# Designing an antibody Fv against acylphosphatase

The target is acylphosphatase from Percomorphaceae: MKSFFMIQKRPRCGQLLSSGPHRMSDSDSAGRKLLSVDFEIFGHVQGVCFRMYTESEGLRRGLVGWVKNTCSGTVVGQVQGPAEKVEDMKVWLSKEGSPSSRITRASFTNQRNIDKLELSGFKTRF

The starting Fv, with heavy (HC) and light (LC) chains each numbered sequentially: VH: QVQLTESGPGLVAPSQSLSITCTVSGFSLTYYHVHWVRQPPGKGLEWLVVILGGGLAFYNSALKSRLSISKDNSKSQVFLKMNSLQTDDTAMYYCARLGQLAYWGQGTTLTVSS VL: DIELTQSPATLSVTPGDSVSLSCRASQSVDSHLHWYQQKSHESPRLLIKYASELDSGIPSRFSGSGSGTDFTLSINSVETEDFGMYFCQQHSGAPLTFGGGTKLEIK

The predicted pose of the binder on its target:
């Protein structure tokens, strides 16, 4: 089979990208409280660019982590960084998400203080 | 009680720039997206831009060369700028929080006329 | 962009009539189709979200149906307060787009 049916559908993700850069924060502040938290987001959260927006929002807020779709139709991941920024991200994950998503529930587990970041960047996993 | 309120210049000459402000209350701009939508007199609604909680913005591609959006989370204000105004930019301009729930401002009228 | 075509452009009815308004999308929006009411000099008011879900406080005489590309807003027994403009809106892709509207007016 050599024929690929490559009909381009208009992408559902936000293709109208802003001029604003993504920013990464690091753990450069001595004495800054760092948190790690795991999350699972329920609802219509797959096929709505949720992972891309989570990655972008995490980086923009100076956080590190990862995000992944599950076979159960949820989105899971981990966020680490300054406590205030982690708390802001938890609210975004539970209340807003990607523009096209419909969040019905968010679960946060394994929240803990950490001495240093355990991850680098914010990455989509498969 | 979620509220959004637009304020702008009312009347602007062609080729000038629009600056309008959306002041929000009852929610934090740190978390929620804010959209701008306009409506020419007697016509439909046209989406312009969204700014996300983290500050990333997405623009209507037909207008993005003339639009910019920014915000000040501590003042609960979102700022829309549009350059090179023409008479067909005359419209009601709304800011809105659109998602699982919808909240609209009352709108501010812009007239572009010499 | 995803175009939304609303029909009819104007619908003249007597209070007590039941009506249906159509919205067609140029490509599938799944169920990411919302309906707004807009009265003169007012902001849009959300009626139906996700094609068929009534927003809080919306009278049960309003209902929505459809998925994919063909959507219907129905008003069972129109009341005098229902006259105004009705817009559909999709949130499946960027940019958000709106239909041209249907004016519901008294006969």

All structures and binding effects here are computational predictions, not measurements.

## The first and second CDR loops

Q: How does the starting Fv respond to HC H33Y with LC E53Y?

A: The pair is predicted to weaken binding. Neither the start nor this mutant can be placed reliably on the target, so contacts offer no explanation. The start remains the incumbent.

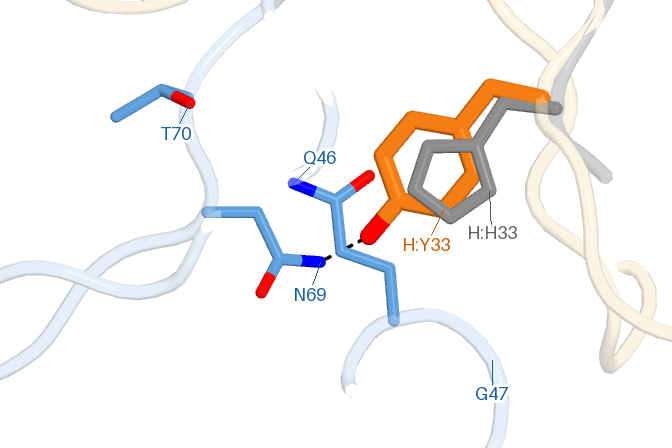
HC H33Y near target Gln46, Gly47 and Asn69, with the old binder overlaid on the new pose (old side chain gray, new orange, target blue). Here and below, any dashes link polar atoms that lie close in one sampled model; only those that persist from model to model count as bonds in the text.

Q: What about LC H32N/A94T?

A: These changes are expected to enhance affinity, and this mutant becomes the incumbent. A credible pose appears. In CDR-L1, LC Asn32 hydrogen-bonds to the target's Ser100 backbone. In CDR-L3, LC Thr94 hydrogen-bonds to target Tyr53 and, backbone to backbone, to Arg12 and Gly14. Either change could be responsible.

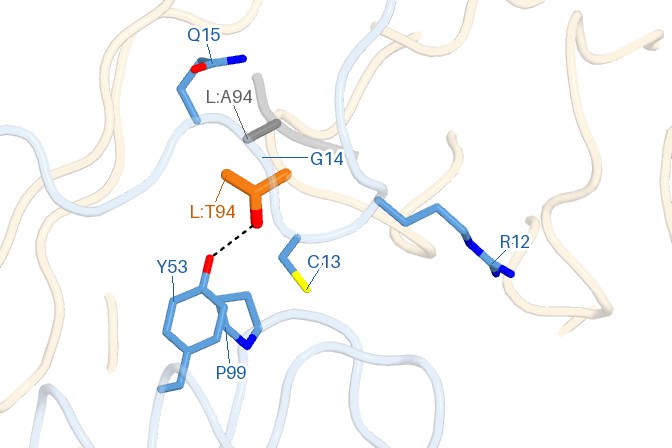
LC A94T with target Arg12, Gly14 and Tyr53.

## The heavy and light chain contact surfaces

Q: What happens with HC L56F/Q100A plus LC L96N?

A: Predicted binding weakens sharply, and the pose becomes uncertain. HC Leu56 had rested against target Arg60, while HC Gln100 met Arg102 and hydrogen-bonded to the Ile103 backbone. LC Leu96 had no consistent target contact. Alanine probably lacks glutamine's reach, but no change is isolated.

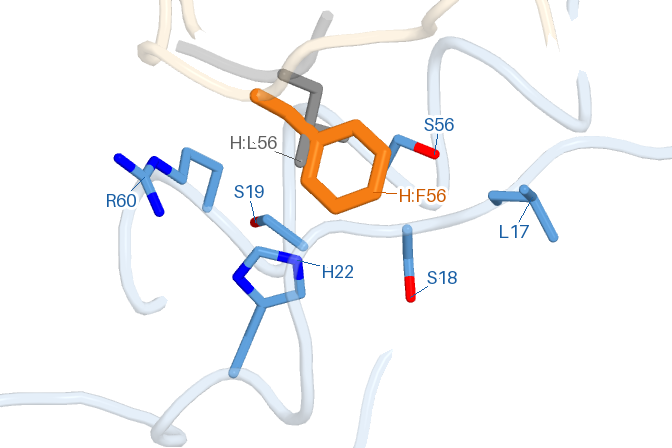
HC L56F with target Leu17, Ser56 and Arg60.

Q: And HC H33Y alongside LC Y50F/P95T?

A: Affinity is expected to rise greatly, and all three changes join the incumbent. HC Tyr33 keeps histidine's hydrogen bonds to target Trp92 and the Gly97 backbone, its backbone bond to Glu96 and its packing against Glu96 and Pro99. It trades a side-chain bond to Glu96 for contact with Tyr53.

LC Phe50 lies against target Arg102 as tyrosine did, and LC Thr95, like proline, has no steady partner. The pose shifts, and LC Gly93 gains a backbone bond to target Tyr53. The credit cannot be divided.

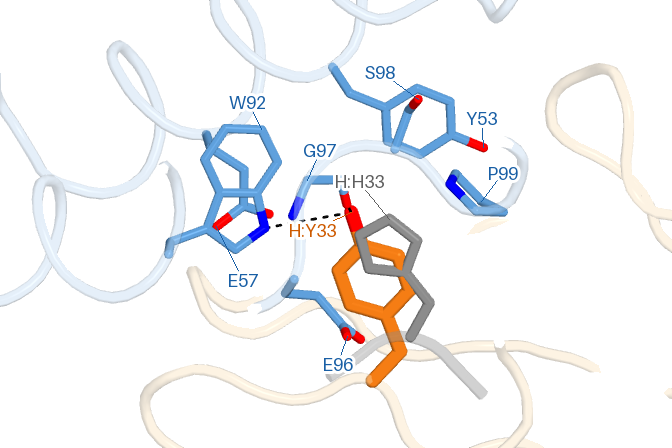
HC H33Y with target Tyr53, Trp92, Glu96 and Pro99.

Q: What does HC Y31S do in CDR-H1?

A: It is predicted to weaken binding. HC Tyr31 covers Asp88 and Val91 on a target helix. Serine still touches Val91 and hydrogen-bonds to the Asp88 backbone, but that apparently cannot replace the ring's broad surface.

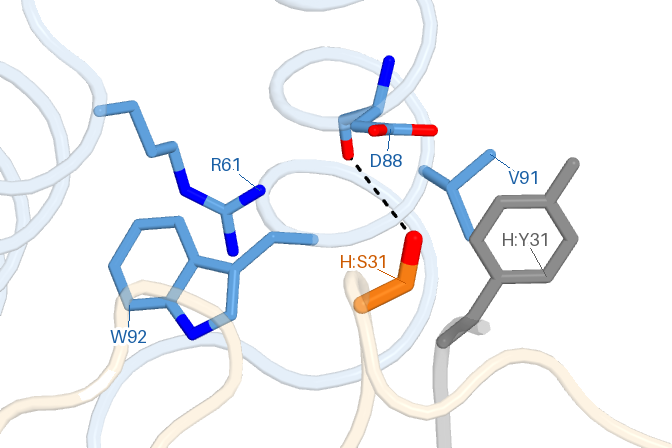
HC Y31S with target Asp88, Val91 and Trp92.

Q: How does LC G93I fare in CDR-L3?

A: Expected affinity drops steeply. Isoleucine reaches target Pro11 and Arg12, but glycine's backbone bond to Tyr53 disappears. A branched side chain may prevent the loop from adopting the shape that bond needs.

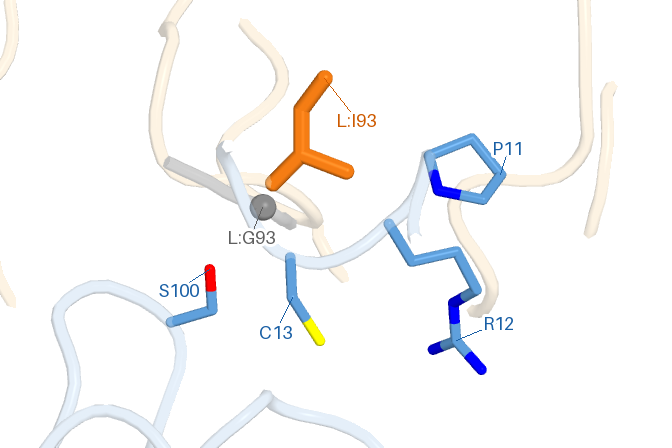
LC G93I near target Pro11 and Arg12, with the old binder overlaid on the new pose.

Q: What follows from HC F58I in CDR-H2?

A: This change is predicted to strengthen binding and is carried forward. Phenylalanine lay against target Tyr53, whereas isoleucine meets Leu16, as HC Leu56 and LC Thr94 now also do. This small hydrophobic cluster seems to outweigh the loss of Tyr53 contacts from both HC Phe58 and HC Tyr33.

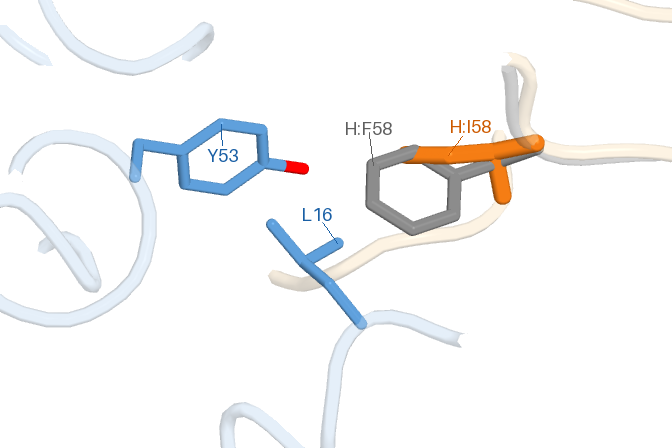
HC F58I with target Leu16 and Tyr53, the old binder overlaid on the new pose.

## Around the target's helices and neighboring loops

Q: What comes of HC Y31G with LC S28T/D30L?

A: Together they are expected to reduce affinity substantially. HC Gly31 only grazes the helix that tyrosine covered, and HC Tyr33 loses its bond to target Trp92. LC Asp30 had leaned on target Pro11 and LC Ser28 had brushed it, but neither replacement finds a lasting contact. The damage may come from either chain.

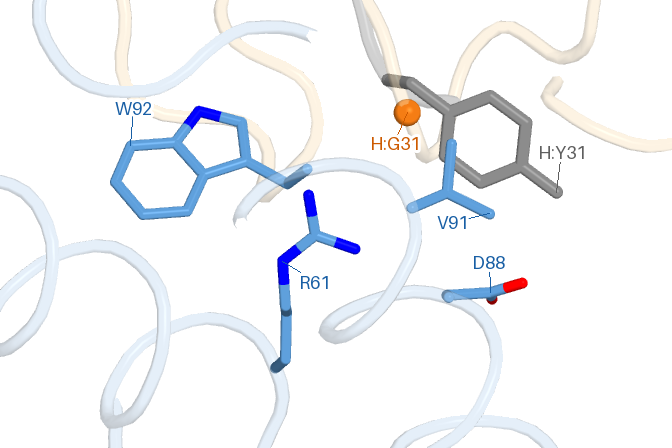
HC Y31G with target Arg61, Asp88 and Val91.

Q: What is the effect of HC Y31F/G53L?

A: Binding is predicted to be much weaker. HC Phe31 keeps target Val91 but not Asp88, and HC Leu53 presses against Glu57, which glycine merely skimmed. The pose moves, separating HC Thr30 from target Arg61 and Asp88. Crowding by leucine is plausible, though not tested alone.

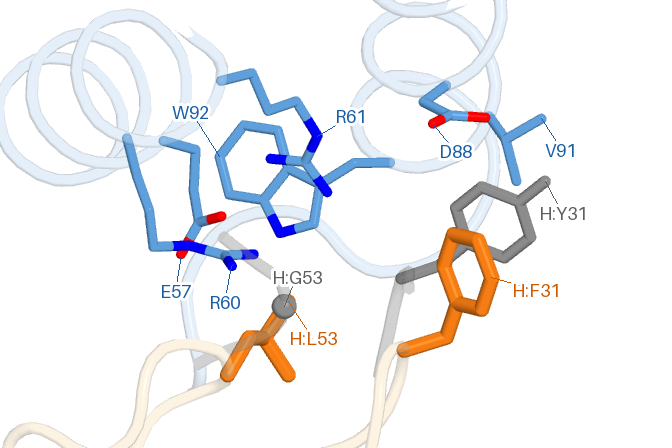
HC Y31F/G53L with target Glu57, Arg61, Asp88 and Val91.

Q: How about LC F50E, facing target Arg102?

A: It is expected to reduce affinity severely, and no reliable pose remains. Glutamate might seem a natural partner for arginine, but LC Glu53 already supplies a salt bridge. Arg102 probably benefits more from an aromatic face at LC position 50 than from another acid.

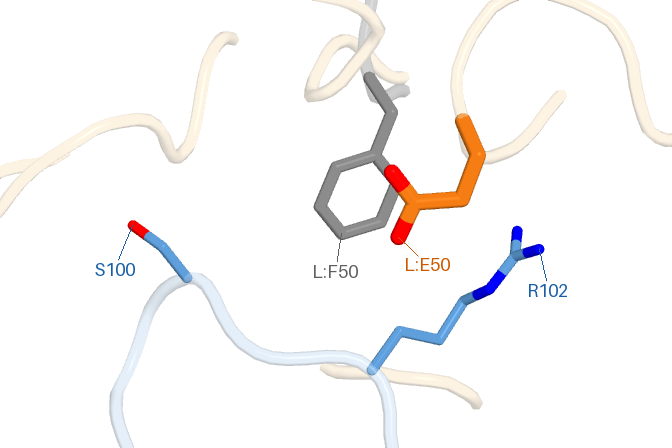
LC F50E with target Ser100 and Arg102.

Q: Where does HC Y31F/G55R lead?

A: To a large predicted weakening of binding. HC Phe31 retains both target Asp88 and Val91, but HC Arg55 has no stable partner and lacks glycine's backbone bond to Arg60. The pose shifts, and HC Gly54 loses its backbone bond to target Glu57. This points toward a disturbed CDR-H2 turn, without clearing Y31F.

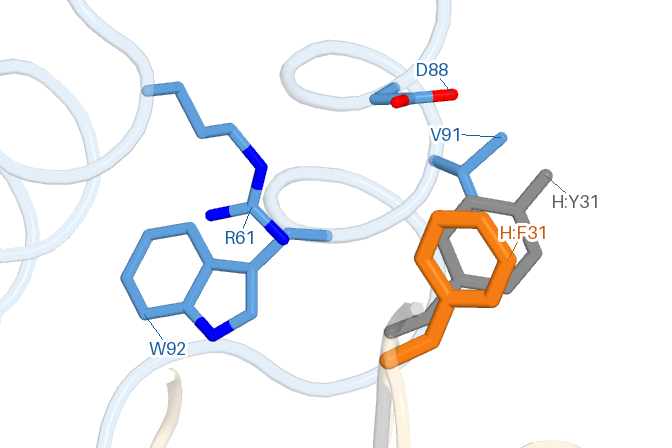
HC Y31F with target Asp88, Val91 and Trp92.

Q: What of HC Y33F/L52Y combined with LC S92N?

A: Expected affinity falls a long way, and the binder's placement becomes doubtful. HC Phe33 lacks the hydroxyl for tyrosine's side-chain hydrogen bonds, and HC Tyr52 adds bulk where leucine fitted against target Tyr53. LC Ser92 had only glancing contact with target Cys49 and Ser100. Any of these changes could contribute.

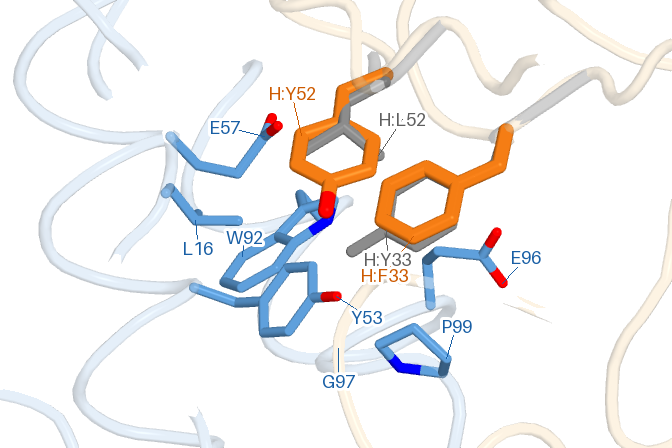
HC Y33F/L52Y near target Tyr53, Trp92 and Glu96, with the mutant overlaid on the incumbent's pose.

Q: How does HC Y32T/G53A/L56K compare?

A: It is predicted to weaken binding markedly. HC Lys56 keeps leucine's contacts with target Leu16 and Arg60, and HC Ala53 gains a backbone bond to Glu57. However, HC Thr32 hardly reaches Glu96, whereas tyrosine spanned Lys95 and Glu96. HC Tyr33 also loses its bonds to target Trp92 and Glu96, suggesting a loosened CDR-H1.

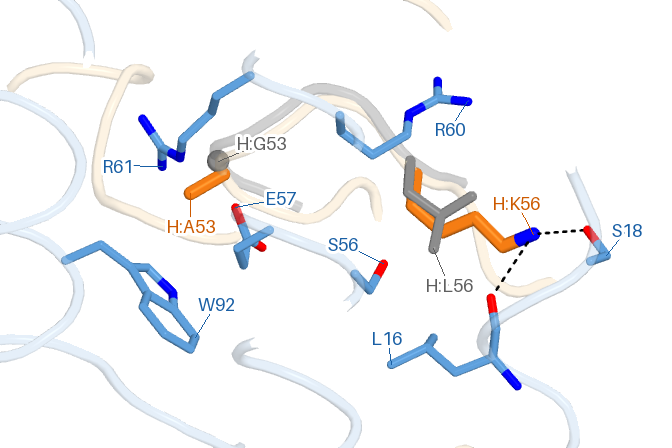
HC L56K and G53A with target Leu16, Glu57 and Arg60.

## The CDR-H2 turn and CDR-H1

Q: What does HC G55Q do by itself?

A: It is expected to reduce affinity. As in the arginine mutant, the backbone bonds from HC positions 55 and 54 to target Arg60 and Glu57 vanish, and the new side chain finds no partner. Gains elsewhere do not compensate. The turn likely relies on backbone angles that glycine adopts most easily.

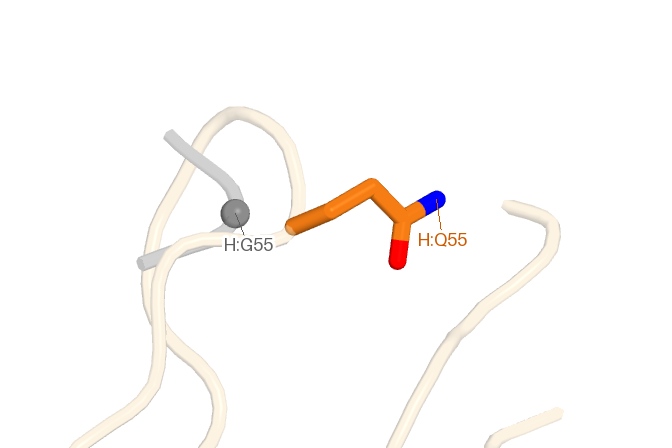
HC G55Q, with the old binder overlaid on the new pose and no target residue close enough to draw.

Q: What about HC Y32N with LC S28K/T94S?

A: Weaker binding is predicted. HC Asn32 hydrogen-bonds to target Glu96 but gives up tyrosine's packing against Lys95 and Glu96. LC Ser94, lacking threonine's methyl, keeps target Leu16 but loses Met52, and LC Lys28 no longer brushes Pro11. Reduced packing is a reasonable guess, though the changes are not separated.

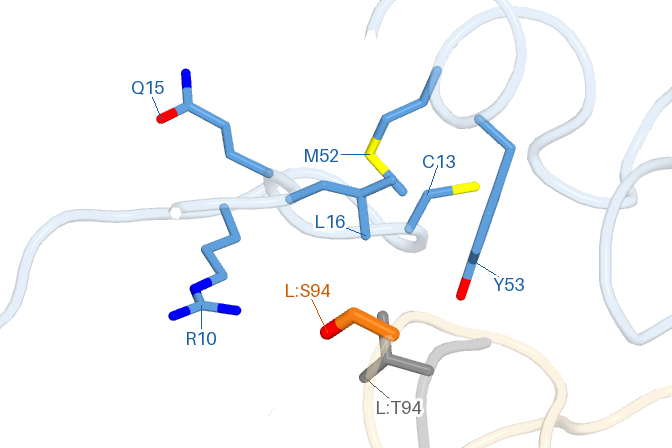
LC T94S with target Leu16, Met52 and Tyr53.

Q: What happens with HC Y33N alone?

A: The expected loss of affinity is large. Asparagine preserves the hydrogen bonds to target Trp92, Glu96 and Gly97, and even adds another to Glu96. Yet it no longer touches Pro99, and the light chain sheds contacts with Pro99, Ser100 and Tyr53. Histidine and tyrosine both reached Pro99, so a ring seems to matter beyond hydrogen bonding.

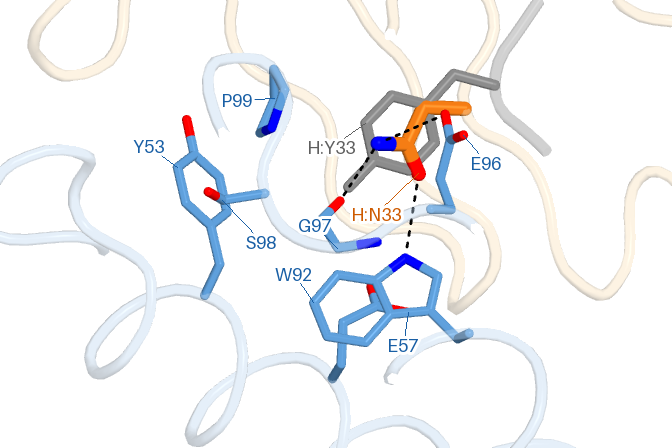
HC Y33N with target Trp92, Glu96, Gly97 and Pro99.

## The whole interface

The best design carries HC H33Y/F58I and LC H32N/Y50F/A94T/P95T. It has a confidently modelled interface and is predicted to bind far more strongly than the start.

Its sequence: VH: QVQLTESGPGLVAPSQSLSITCTVSGFSLTYYYVHWVRQPPGKGLEWLVVILGGGLAIYNSALKSRLSISKDNSKSQVFLKMNSLQTDDTAMYYCARLGQLAYWGQGTTLTVSS VL: DIELTQSPATLSVTPGDSVSLSCRASQSVDSNLHWYQQKSHESPRLLIKFASELDSGIPSRFSGSGSGTDFTLSINSVETEDFGMYFCQQHSGTTLTFGGGTKLEIK

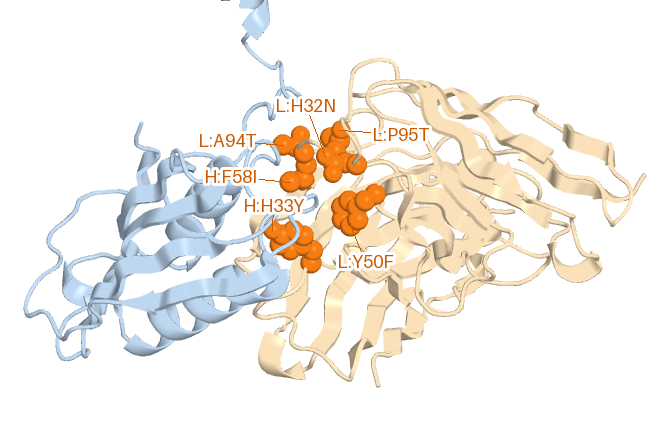
The final complex, with the target pale blue, the binder pale orange and side chains that differ from the start as orange spheres.

The predictions favor an aromatic CDR-H1 along the target's helix and the following loop: HC Tyr31 over Asp88 and Val91, HC Tyr32 over Lys95 and Glu96, and HC Tyr33 combining a ring against Pro99 with hydrogen bonds to Trp92, Glu96 and Gly97. The evidence at HC position 32 comes only from combined changes.

Around target Leu16, they favor aliphatic surface from HC Ile58, supported by HC Leu56 and LC Thr94. Target Arg102 appears to suit an aromatic ring at LC position 50, with LC Glu53 providing the charge and HC Gln100 alongside. Glycine is favored at HC position 55 and LC position 93, where the backbone bonds to target Arg60 and Tyr53.

The changes to avoid, by these predictions, are adding side chains at those glycines, putting an acid at LC position 50, and trading CDR-H1 rings for small polar residues, even when that adds a hydrogen bond.